# Side-chain substitutions in a nanobody directed at the leukemia inhibitory factor receptor

A surface that interleaves hydrocarbon with charge poses a chemical problem: a binder must cover the nonpolar groups without stripping water from charged neighbours and leaving them unpaired. The site examined here, on a fibronectin type-III domain of the human leukemia inhibitory factor receptor, presented such a mixture across its strands and loops. All structures and binding outcomes were predicted by computation, and none was measured.

Target sequence: PIVAPNFTVEDTSADSILVKWEDIPVEELRGFLRGYLFYFGKGERDTSKMRVLESGRSDIKVKNITDISQKTLRIADLQGKTSYHLVLRAYTDGGVGPEKSMYVVTKENS

Starting nanobody: DVQLVESGGGLVQAGGSLRLSCAASGFTFSDYFMYWGRQAPGKGREWVSGIDPVSSYIAYASSVKGRFTISRDNAKNTLYLQMNNLKPEDTALYYCAKNSDSDSDPKYWGQGTQVTVSS

The predicted pose of the binder on its target:
């Protein structure tokens, strides 16, 4: 794909984040959509890049979403009052597209 | 049960090559980031390289970039590390690791395979 999927945070609790994303227009896919890669880990605004693996971070998580009809994902079992960096990419049979990212802070317990 | 079994280590002279393998079982291998790490005697663990489920993000520690190549074969549930131009400072116990998909899940790693590089 030549564009990233647009995504938004729909709900935030003390231990979870619900995200929703939109379809990439067919003319921008450049192949047959195979799935989505959703990456997340603890991070503040200036630590958002997947190049974090190059800095020795082993705490980044990934969800490989191969059900192409799936448009939401709830990330659970998170720590409260904690900043997370979220990254989404789509991929086709022609390769992986660009990323979209954002920061979200989980709520306090209570 | 998650199992990760490393192999391919050994003794090699400086400038030589080795290929490490990590056989995975007990989980859907193609869904996870996989990592190689190493631990030299008297030192802490060092992250070496990581690869995402579709081999699209691949990263290396600066000390191995250009010499080591990580790869995976999802059909065989196997992770690889091709190590070229080995140096004595590459001597370590090498282990593969599966990242968890949440903060509450434990990380899993194998027992490791010893790589020893002589001058």
């Amino acid at each position: 794909p030549i564009v990233a999927p647009n995504f938004t945070v729909e709900d935030t609790s003390a231990d979870s984040i619900l995200v929703k994303w939109e379809d990439i227009p067919v003319e921008e896919l450049r192949g047959f959509l195979r799935g989505y890669l959703f990456y997340f880990g603890k991070g503040e605004r200036d630590t958002s890049k997947m190049r974090v693996l190059e800095s020795g971070r082993s705490d980044i998580k990934v969800k490989n979403i191969t059900d192409i009809s799936q448009k939401t994902l709830r990330i659970a079992d998170l720590q409260g009052k904690t900043s997370y960096h979220l990254v989404l990419r789509a991929y086709t049979d022609g390769g992986v597209g660009p990323e979209k990212s954002m920061y979200v802070v989980t709520k306090e317990n209570s | 049960d998650v199992q990760l079994v490393e192999s391919g280590g050994g003794l090699v002279q400086a400038g030589g090559s080795l290929r490490l393998s990590c056989a995975a079982s007990g989980f859907t291998f193609s869904d996870y980031f996989m990592y190689w790490g190493r631990q030299a005697p008297g030192k802490g663990r060092e992250w070496v390289s990581g690869i995402d489920p579709v081999s699209s993000y691949i990263a290396y520690a600066s000390s191995v970039k250009g010499r080591f190549t990580i790869s995976r074969d999802n059909a065989k549930n196997t992770l690889y590390l091709q190590m070229n131009n080995l140096k004595p400072e590459d001597t370590a116990l090498y282990y593969c690791a599966k990242n968890s998909d949440s903060d509450s899940d434990p990380k899993y790693w194998g027992q490791g395979t010893q790589v020893t590089v002589s001058s």

Numbering is sequential along each chain and follows no antibody scheme. Residues belong to the binder unless identified as the target's.

## CDR2 and accompanying positions

The P53Y/N99P variant replaced Pro53 of CDR2, which rested against target Leu37, Val62 and Asn64, and Asn99 of CDR3, which hydrogen-bonded to the backbone of target Ile60. Against the running best, then the starting design, it lost heavily on predicted affinity. No reliable binding geometry emerged. Tyrosine may have been too bulky, and proline lacked the asparagine's hydrogen-bonding side chain, but the effects were not separated.

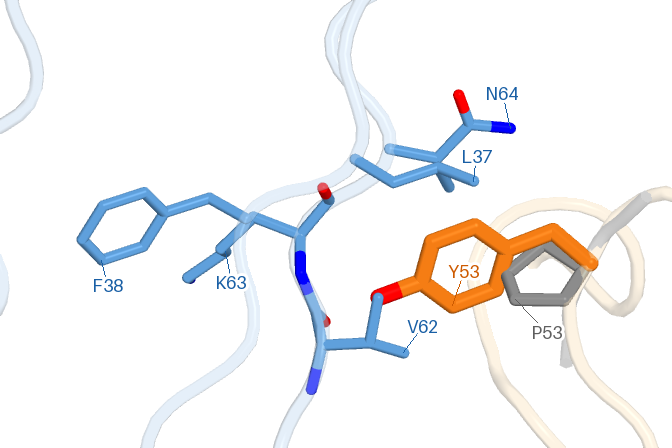
P53Y is overlaid on the earlier design's pose near target Leu37, Val62 and Asn64, with the old side chain gray, the new one orange and target residues blue. Throughout, dashed lines are the polar contacts of just the one model drawn; some don't hold up in repeat predictions, and the text doesn't count them.

Y32L/P53Y/K107H combined the same Pro53 substitution with changes to Tyr32, which grazed target Val62, and Lys107, which hydrogen-bonded to the backbone of target Ser58. Relative to the running best, it made the modelled interaction far weaker. The binder could not be placed with confidence. P53Y, common to both variants, was a plausible cause, although it was never tested alone.

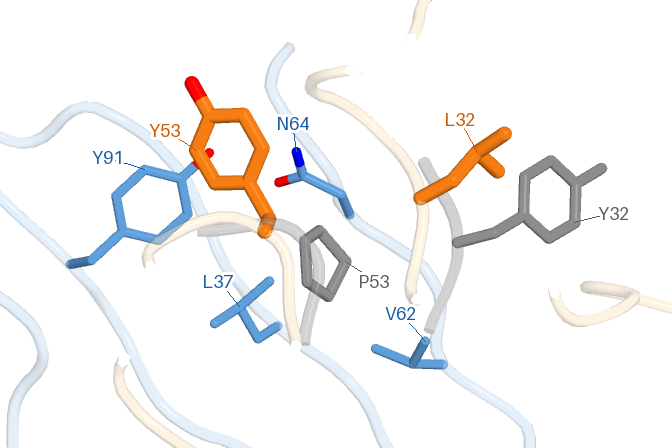
P53Y and Y32L are shown with target Leu37, Val62, Asn64 and Tyr91.

V54W enlarged a CDR2 valine that lay against target Tyr91. Its effect on predicted binding, relative to the running best, was to reduce it sharply. No dependable contacts could be assigned, but the result suggested too little room for an indole ring.

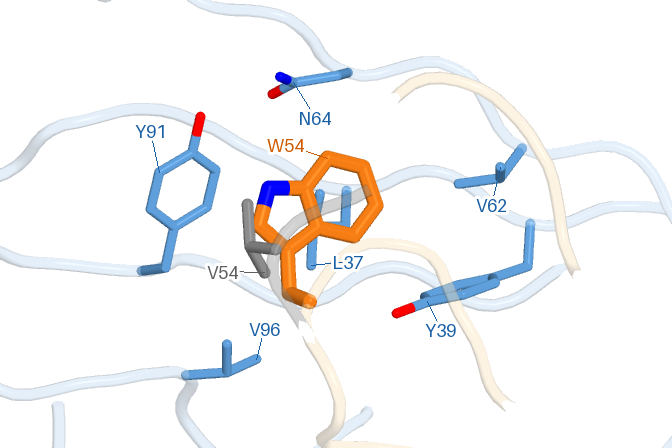
V54W is shown with target Leu37, Tyr39, Tyr91 and Val96.

S56R/Y57H altered Ser56, which contacted target Val96, and Tyr57, which then had no persistent partner. The variant was dropped, as it was predicted to bind far worse than the running best. Its orientation on the target was uncertain. Arginine may have crowded the site or been repelled by target Arg89, though losing the tyrosine could also have mattered.

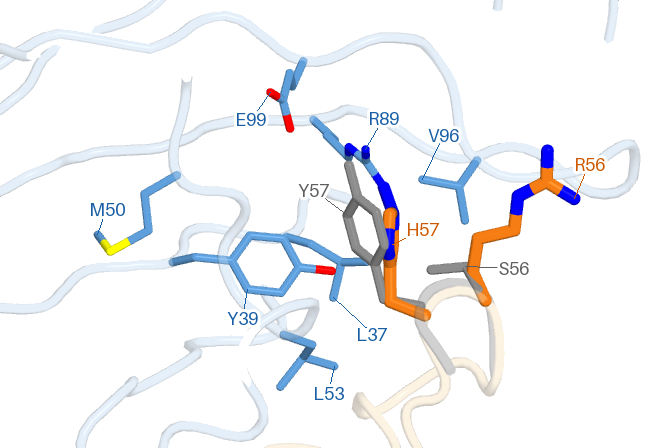
S56R and Y57H are shown with target Tyr39, Arg89, Val96 and Glu99.

S56P/S100D/D101L again changed the serine beside target Val96, together with Ser100, which brushed target Lys61, and Asp101, which formed a salt bridge with target Lys63. With these substitutions, the complex was expected to form far less readily than that of the running best. No convincing arrangement was found. A proline-constrained backbone and removal of the salt-bridging carboxylate were both possible causes.

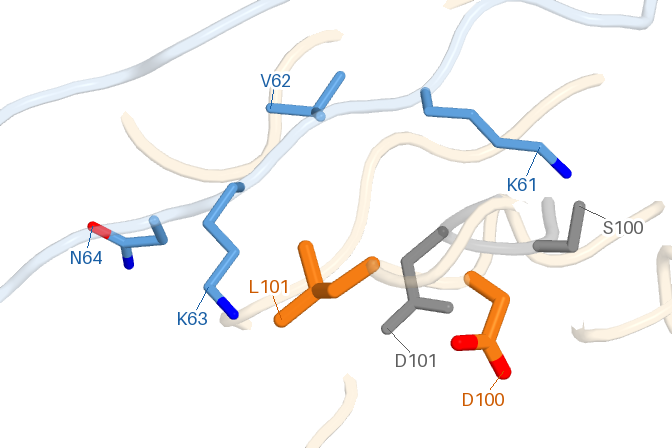
S100D and D101L are shown with target Lys61, Val62, Lys63 and Asn64.

## Around the target strand from Lys61 to Asn64

S30I/F33I/S102T changed Ser30, which made a backbone hydrogen bond to target Asn64; Phe33, which lay on target Val62; and Ser102, which skimmed target Lys61, Ala76 and Asp77. Against the running best, the variant won on predicted affinity and was carried forward. Ile33 contacted target Leu53, Ile60 and Val62, and Thr102 settled against target Asp77. Ile30 only grazed target Asn64, which gained a hydrogen bond from Asp31, while Val54 shifted from target Tyr91 to target Val96. A branched aliphatic residue at position 33 may have fitted the hydrophobic patch better than a flat ring, but its contribution was not isolated.

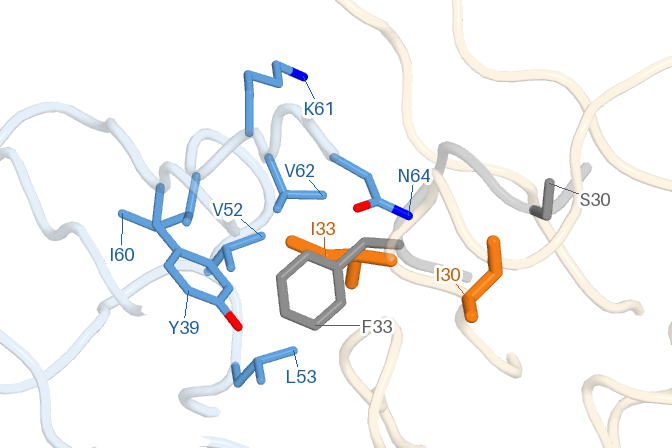
F33I and S30I are shown with target Leu53, Ile60, Val62 and Asn64.

D103I replaced a CDR3 aspartate that had originally paired with target Lys61 but now made only glancing contact with it and with target Lys42, Asp59, Asp77 and Tyr84. Relative to the running best, it made the computed interaction stronger and was retained. Ile103 packed against target Phe40 and Lys61, and Tyr35 reached target Leu53. The gain probably came from exchanging a poorly paired carboxylate, near two target acids, for a group able to cover an aromatic ring and a lysine's hydrocarbon stem.

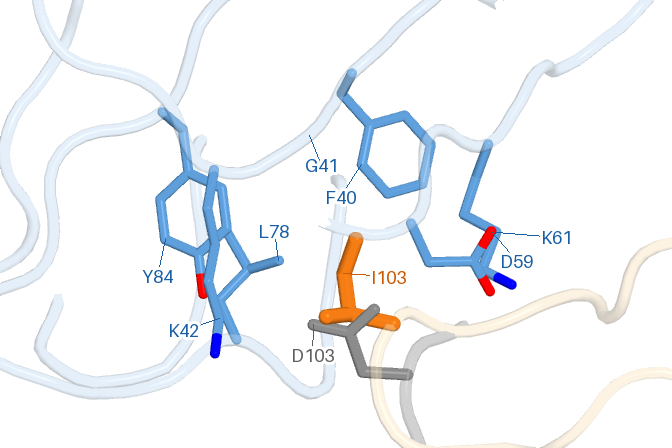
D103I is shown with target Phe40, Asp59, Lys61, Leu78 and Tyr84.

D31N/Y57K/I58T altered Asp31, hydrogen-bonded to target Asn64; Ile58, marginally touching target Leu53; and Tyr57, which by now lay against target Tyr39, Val52 and Arg89 and hydrogen-bonded to target Glu99. Its effect on predicted binding was a large reduction from the running best. The model gave no trustworthy placement. Lysine was probably a poor replacement for the aromatic ring, particularly beside an arginine, although I58T may have contributed.

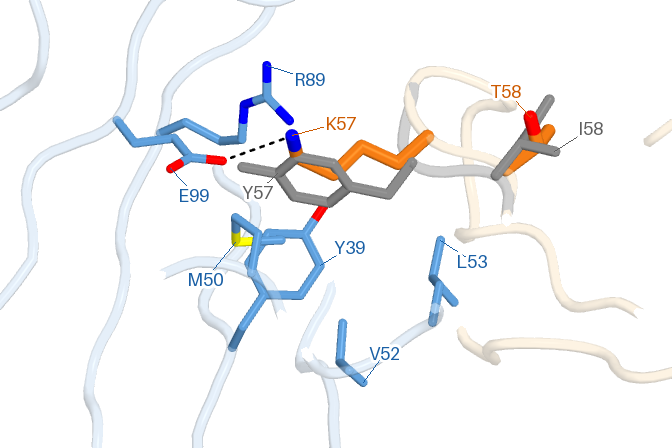
Y57K and I58T are shown with target Tyr39, Val52, Leu53, Arg89 and Glu99.

S100E/D101I replaced Ser100, now hydrogen-bonded to target Lys61, and Asp101, then only lightly touching target Phe40, Lys61 and Lys63. The variant was discarded, with computed binding far below that of the running best. Its contacts could not be established. Moving the acid along the loop and putting a hydrophobe in its place may have mismatched the target lysines.

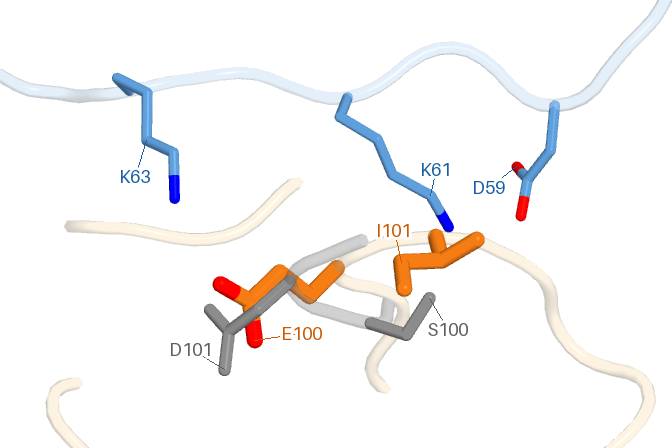
S100E and D101I are overlaid on the earlier design's pose near target Asp59, Lys61 and Lys63.

D31N alone neutralized the CDR1 residue that hydrogen-bonded to target Asn64. With this substitution, the complex was predicted to form about as readily as before, and the running best was unchanged. Asn31 preserved the hydrogen bond, which apparently did not require a charge.

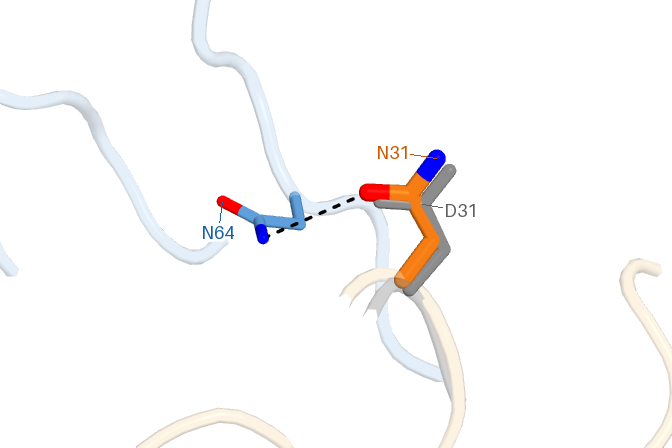
D31N is shown with target Asn64.

## The target loop around Ser58 and neighbouring strands

P106E replaced a CDR3 proline that had no sustained contact with the target. Against the running best, the variant lost on predicted affinity. Glu106 also found no partner, while the Asp31 hydrogen bond to target Asn64 and the Tyr35 contact with target Leu53 disappeared. Local contacts did not explain the result; the proline may have supported the loop's shape.

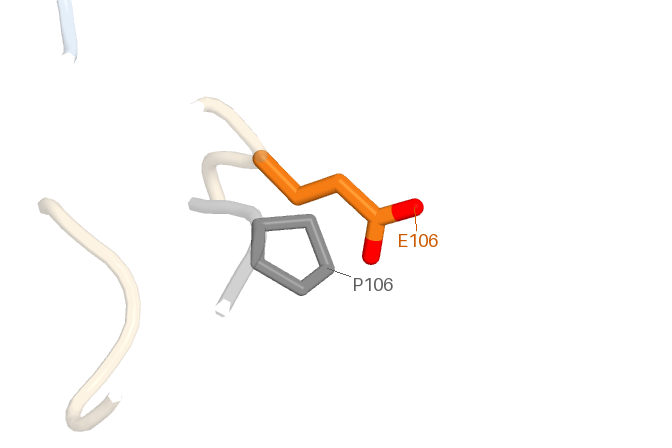
P106E is shown with no target residue close enough to be drawn.

D31N/K107P revisited the aspartate bonded to target Asn64 and replaced Lys107, then in a salt bridge with target Asp59. Relative to the running best, the pair made the modelled interaction stronger, and both were carried forward. Asn31 kept the hydrogen bond and also packed against target Asn64. Pro107 and Tyr35 contacted target Ser58, Tyr35 hydrogen-bonded to the backbone of target Arg57, and framework Trp47 met target Gly56. Because D31N alone had been neutral, the gain probably depended on proline, which may have stiffened CDR3 and seated the binder against this loop.

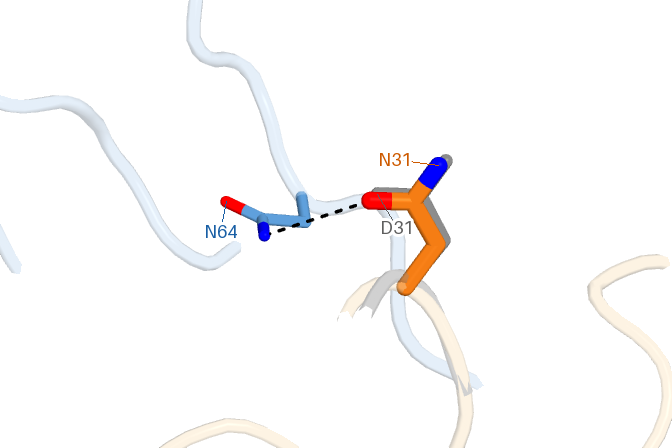
The D31N substitution of this pair is shown with target Asn64.

S100G removed the side chain of the serine hydrogen-bonded to target Lys61. It did essentially nothing to predicted binding relative to the running best, and Ser100 was kept. Gly100 scarcely reached that lysine, Asp101 lost the salt bridge it had regained with target Lys63, and Ile103 lost contact with target Leu78. The contacts did not explain why these losses were tolerated.

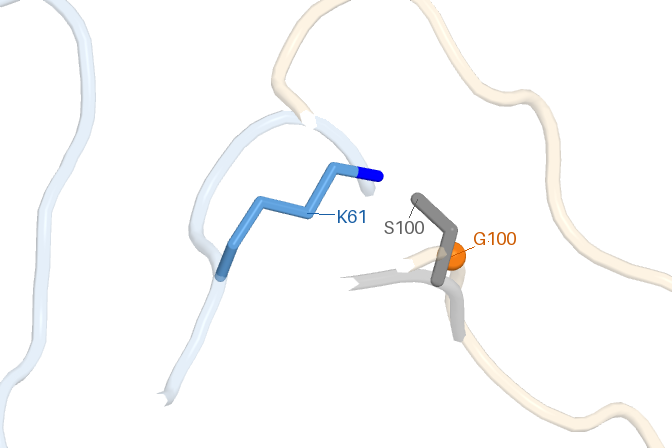
S100G is shown with target Lys61.

P53T/P107D replaced Pro53, which rested on target Leu37 and Val62, and Pro107, which rested on target Ser58. The variant was dropped, being predicted to bind far worse than the running best. No bound arrangement was credible. Both substitutions exchanged a rigid nonpolar ring for a polar group, so either could have disturbed packing or loop shape.

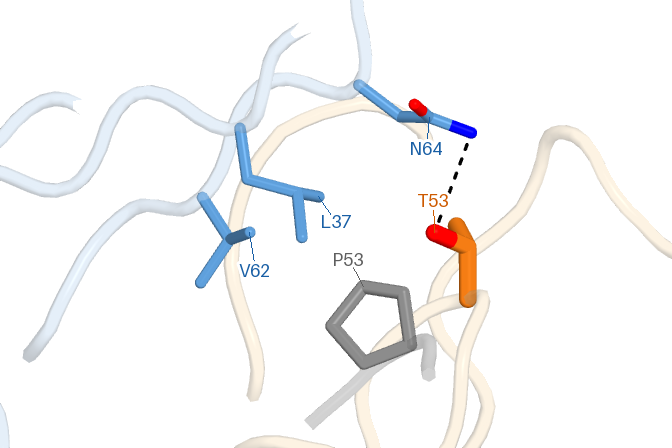
P53T is shown with target Leu37, Val62 and Asn64.

I30M/N99D/P107Q changed Ile30, which grazed target Asn64; Pro107, against target Ser58; and Asn99, which hydrogen-bonded to target Lys61 and the backbone of target Ser58 and Ile60. With these substitutions, the complex was expected to form less readily than that of the running best. Met30 made a backbone hydrogen bond to target Asn64, and Gln107 only brushed target Ser58. Asp99 gained a salt bridge with target Lys61 but lost both backbone bonds, plausibly because a carboxylate cannot donate hydrogen bonds. The ion pair apparently did not offset the combined losses.

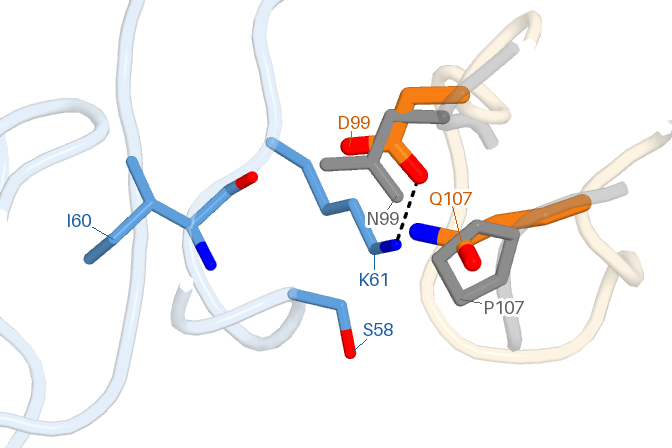
N99D and P107Q are shown with target Ser58, Ile60 and Lys61.

## The target patch around Tyr39, Arg89 and Glu99

I51L/Y57R altered Ile51, which skimmed target Leu53, and Tyr57, which lay against target Tyr39, Val52, Leu53 and Arg89 and hydrogen-bonded to target Arg89 and Glu99. Against the running best, the variant lost on computed affinity. Leu51 remained peripheral. Arg57 formed a salt bridge with target Glu99 but gave up contact with target Tyr39 and Leu53 and brought positive charge close to target Arg89. Val54 also lost its packing. Neutral tyrosine probably suited this patch because it could engage both charges while covering the nonpolar surface.

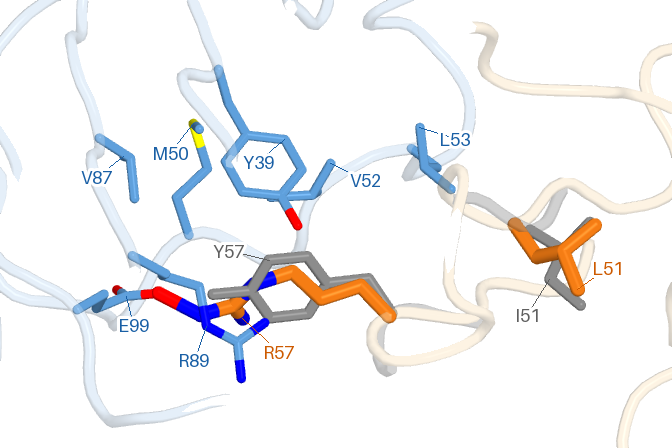
Y57R and I51L are shown with target Tyr39, Val52, Leu53, Arg89 and Glu99.

## The interface as a whole

The best design carried S30I/D31N/F33I/S102T/D103I/K107P. It was predicted to bind far better than the starting nanobody, and its interface was modelled with moderate confidence.

Final sequence: DVQLVESGGGLVQAGGSLRLSCAASGFTFINYIMYWGRQAPGKGREWVSGIDPVSSYIAYASSVKGRFTISRDNAKNTLYLQMNNLKPEDTALYYCAKNSDTISDPPYWGQGTQVTVSS

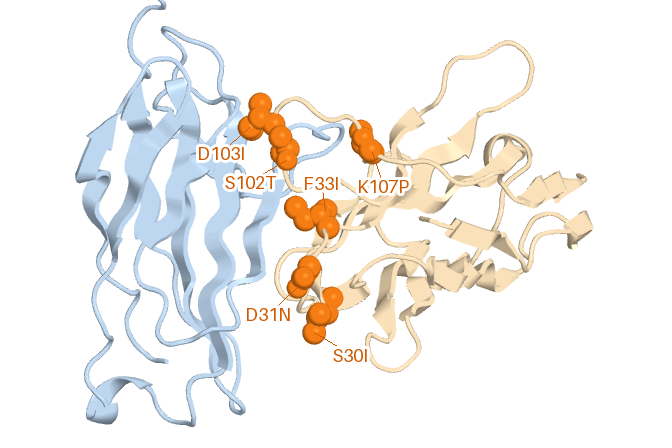
The final complex is shown with the target pale blue, the binder pale orange and side chains that differ from the start as orange spheres.

The predictions favored compact nonpolar side chains on the target's hydrophobic patches: Ile33 on target Leu53, Ile60 and Val62, Pro53 and Val54 around target Leu37, and Ile103 on target Phe40, Leu78 and Tyr84. Only the gain from Ile103 was demonstrated by a single substitution. Polar contacts were well served by neutral groups, with Tyr57 bridging target Arg89 and Glu99 and Asn99 engaging the target backbone. Prolines were favored at positions 106 and 107, whereas position 31 accepted aspartate or asparagine and position 100 accepted serine or glycine.

The predictions argued against large aromatics at positions 53 and 54, positive charge at 56 and 57, and hydrophobic replacements for Asp101, although most of that evidence came from combined substitutions. They gave no support to trading close packing and backbone hydrogen bonds for an additional salt bridge.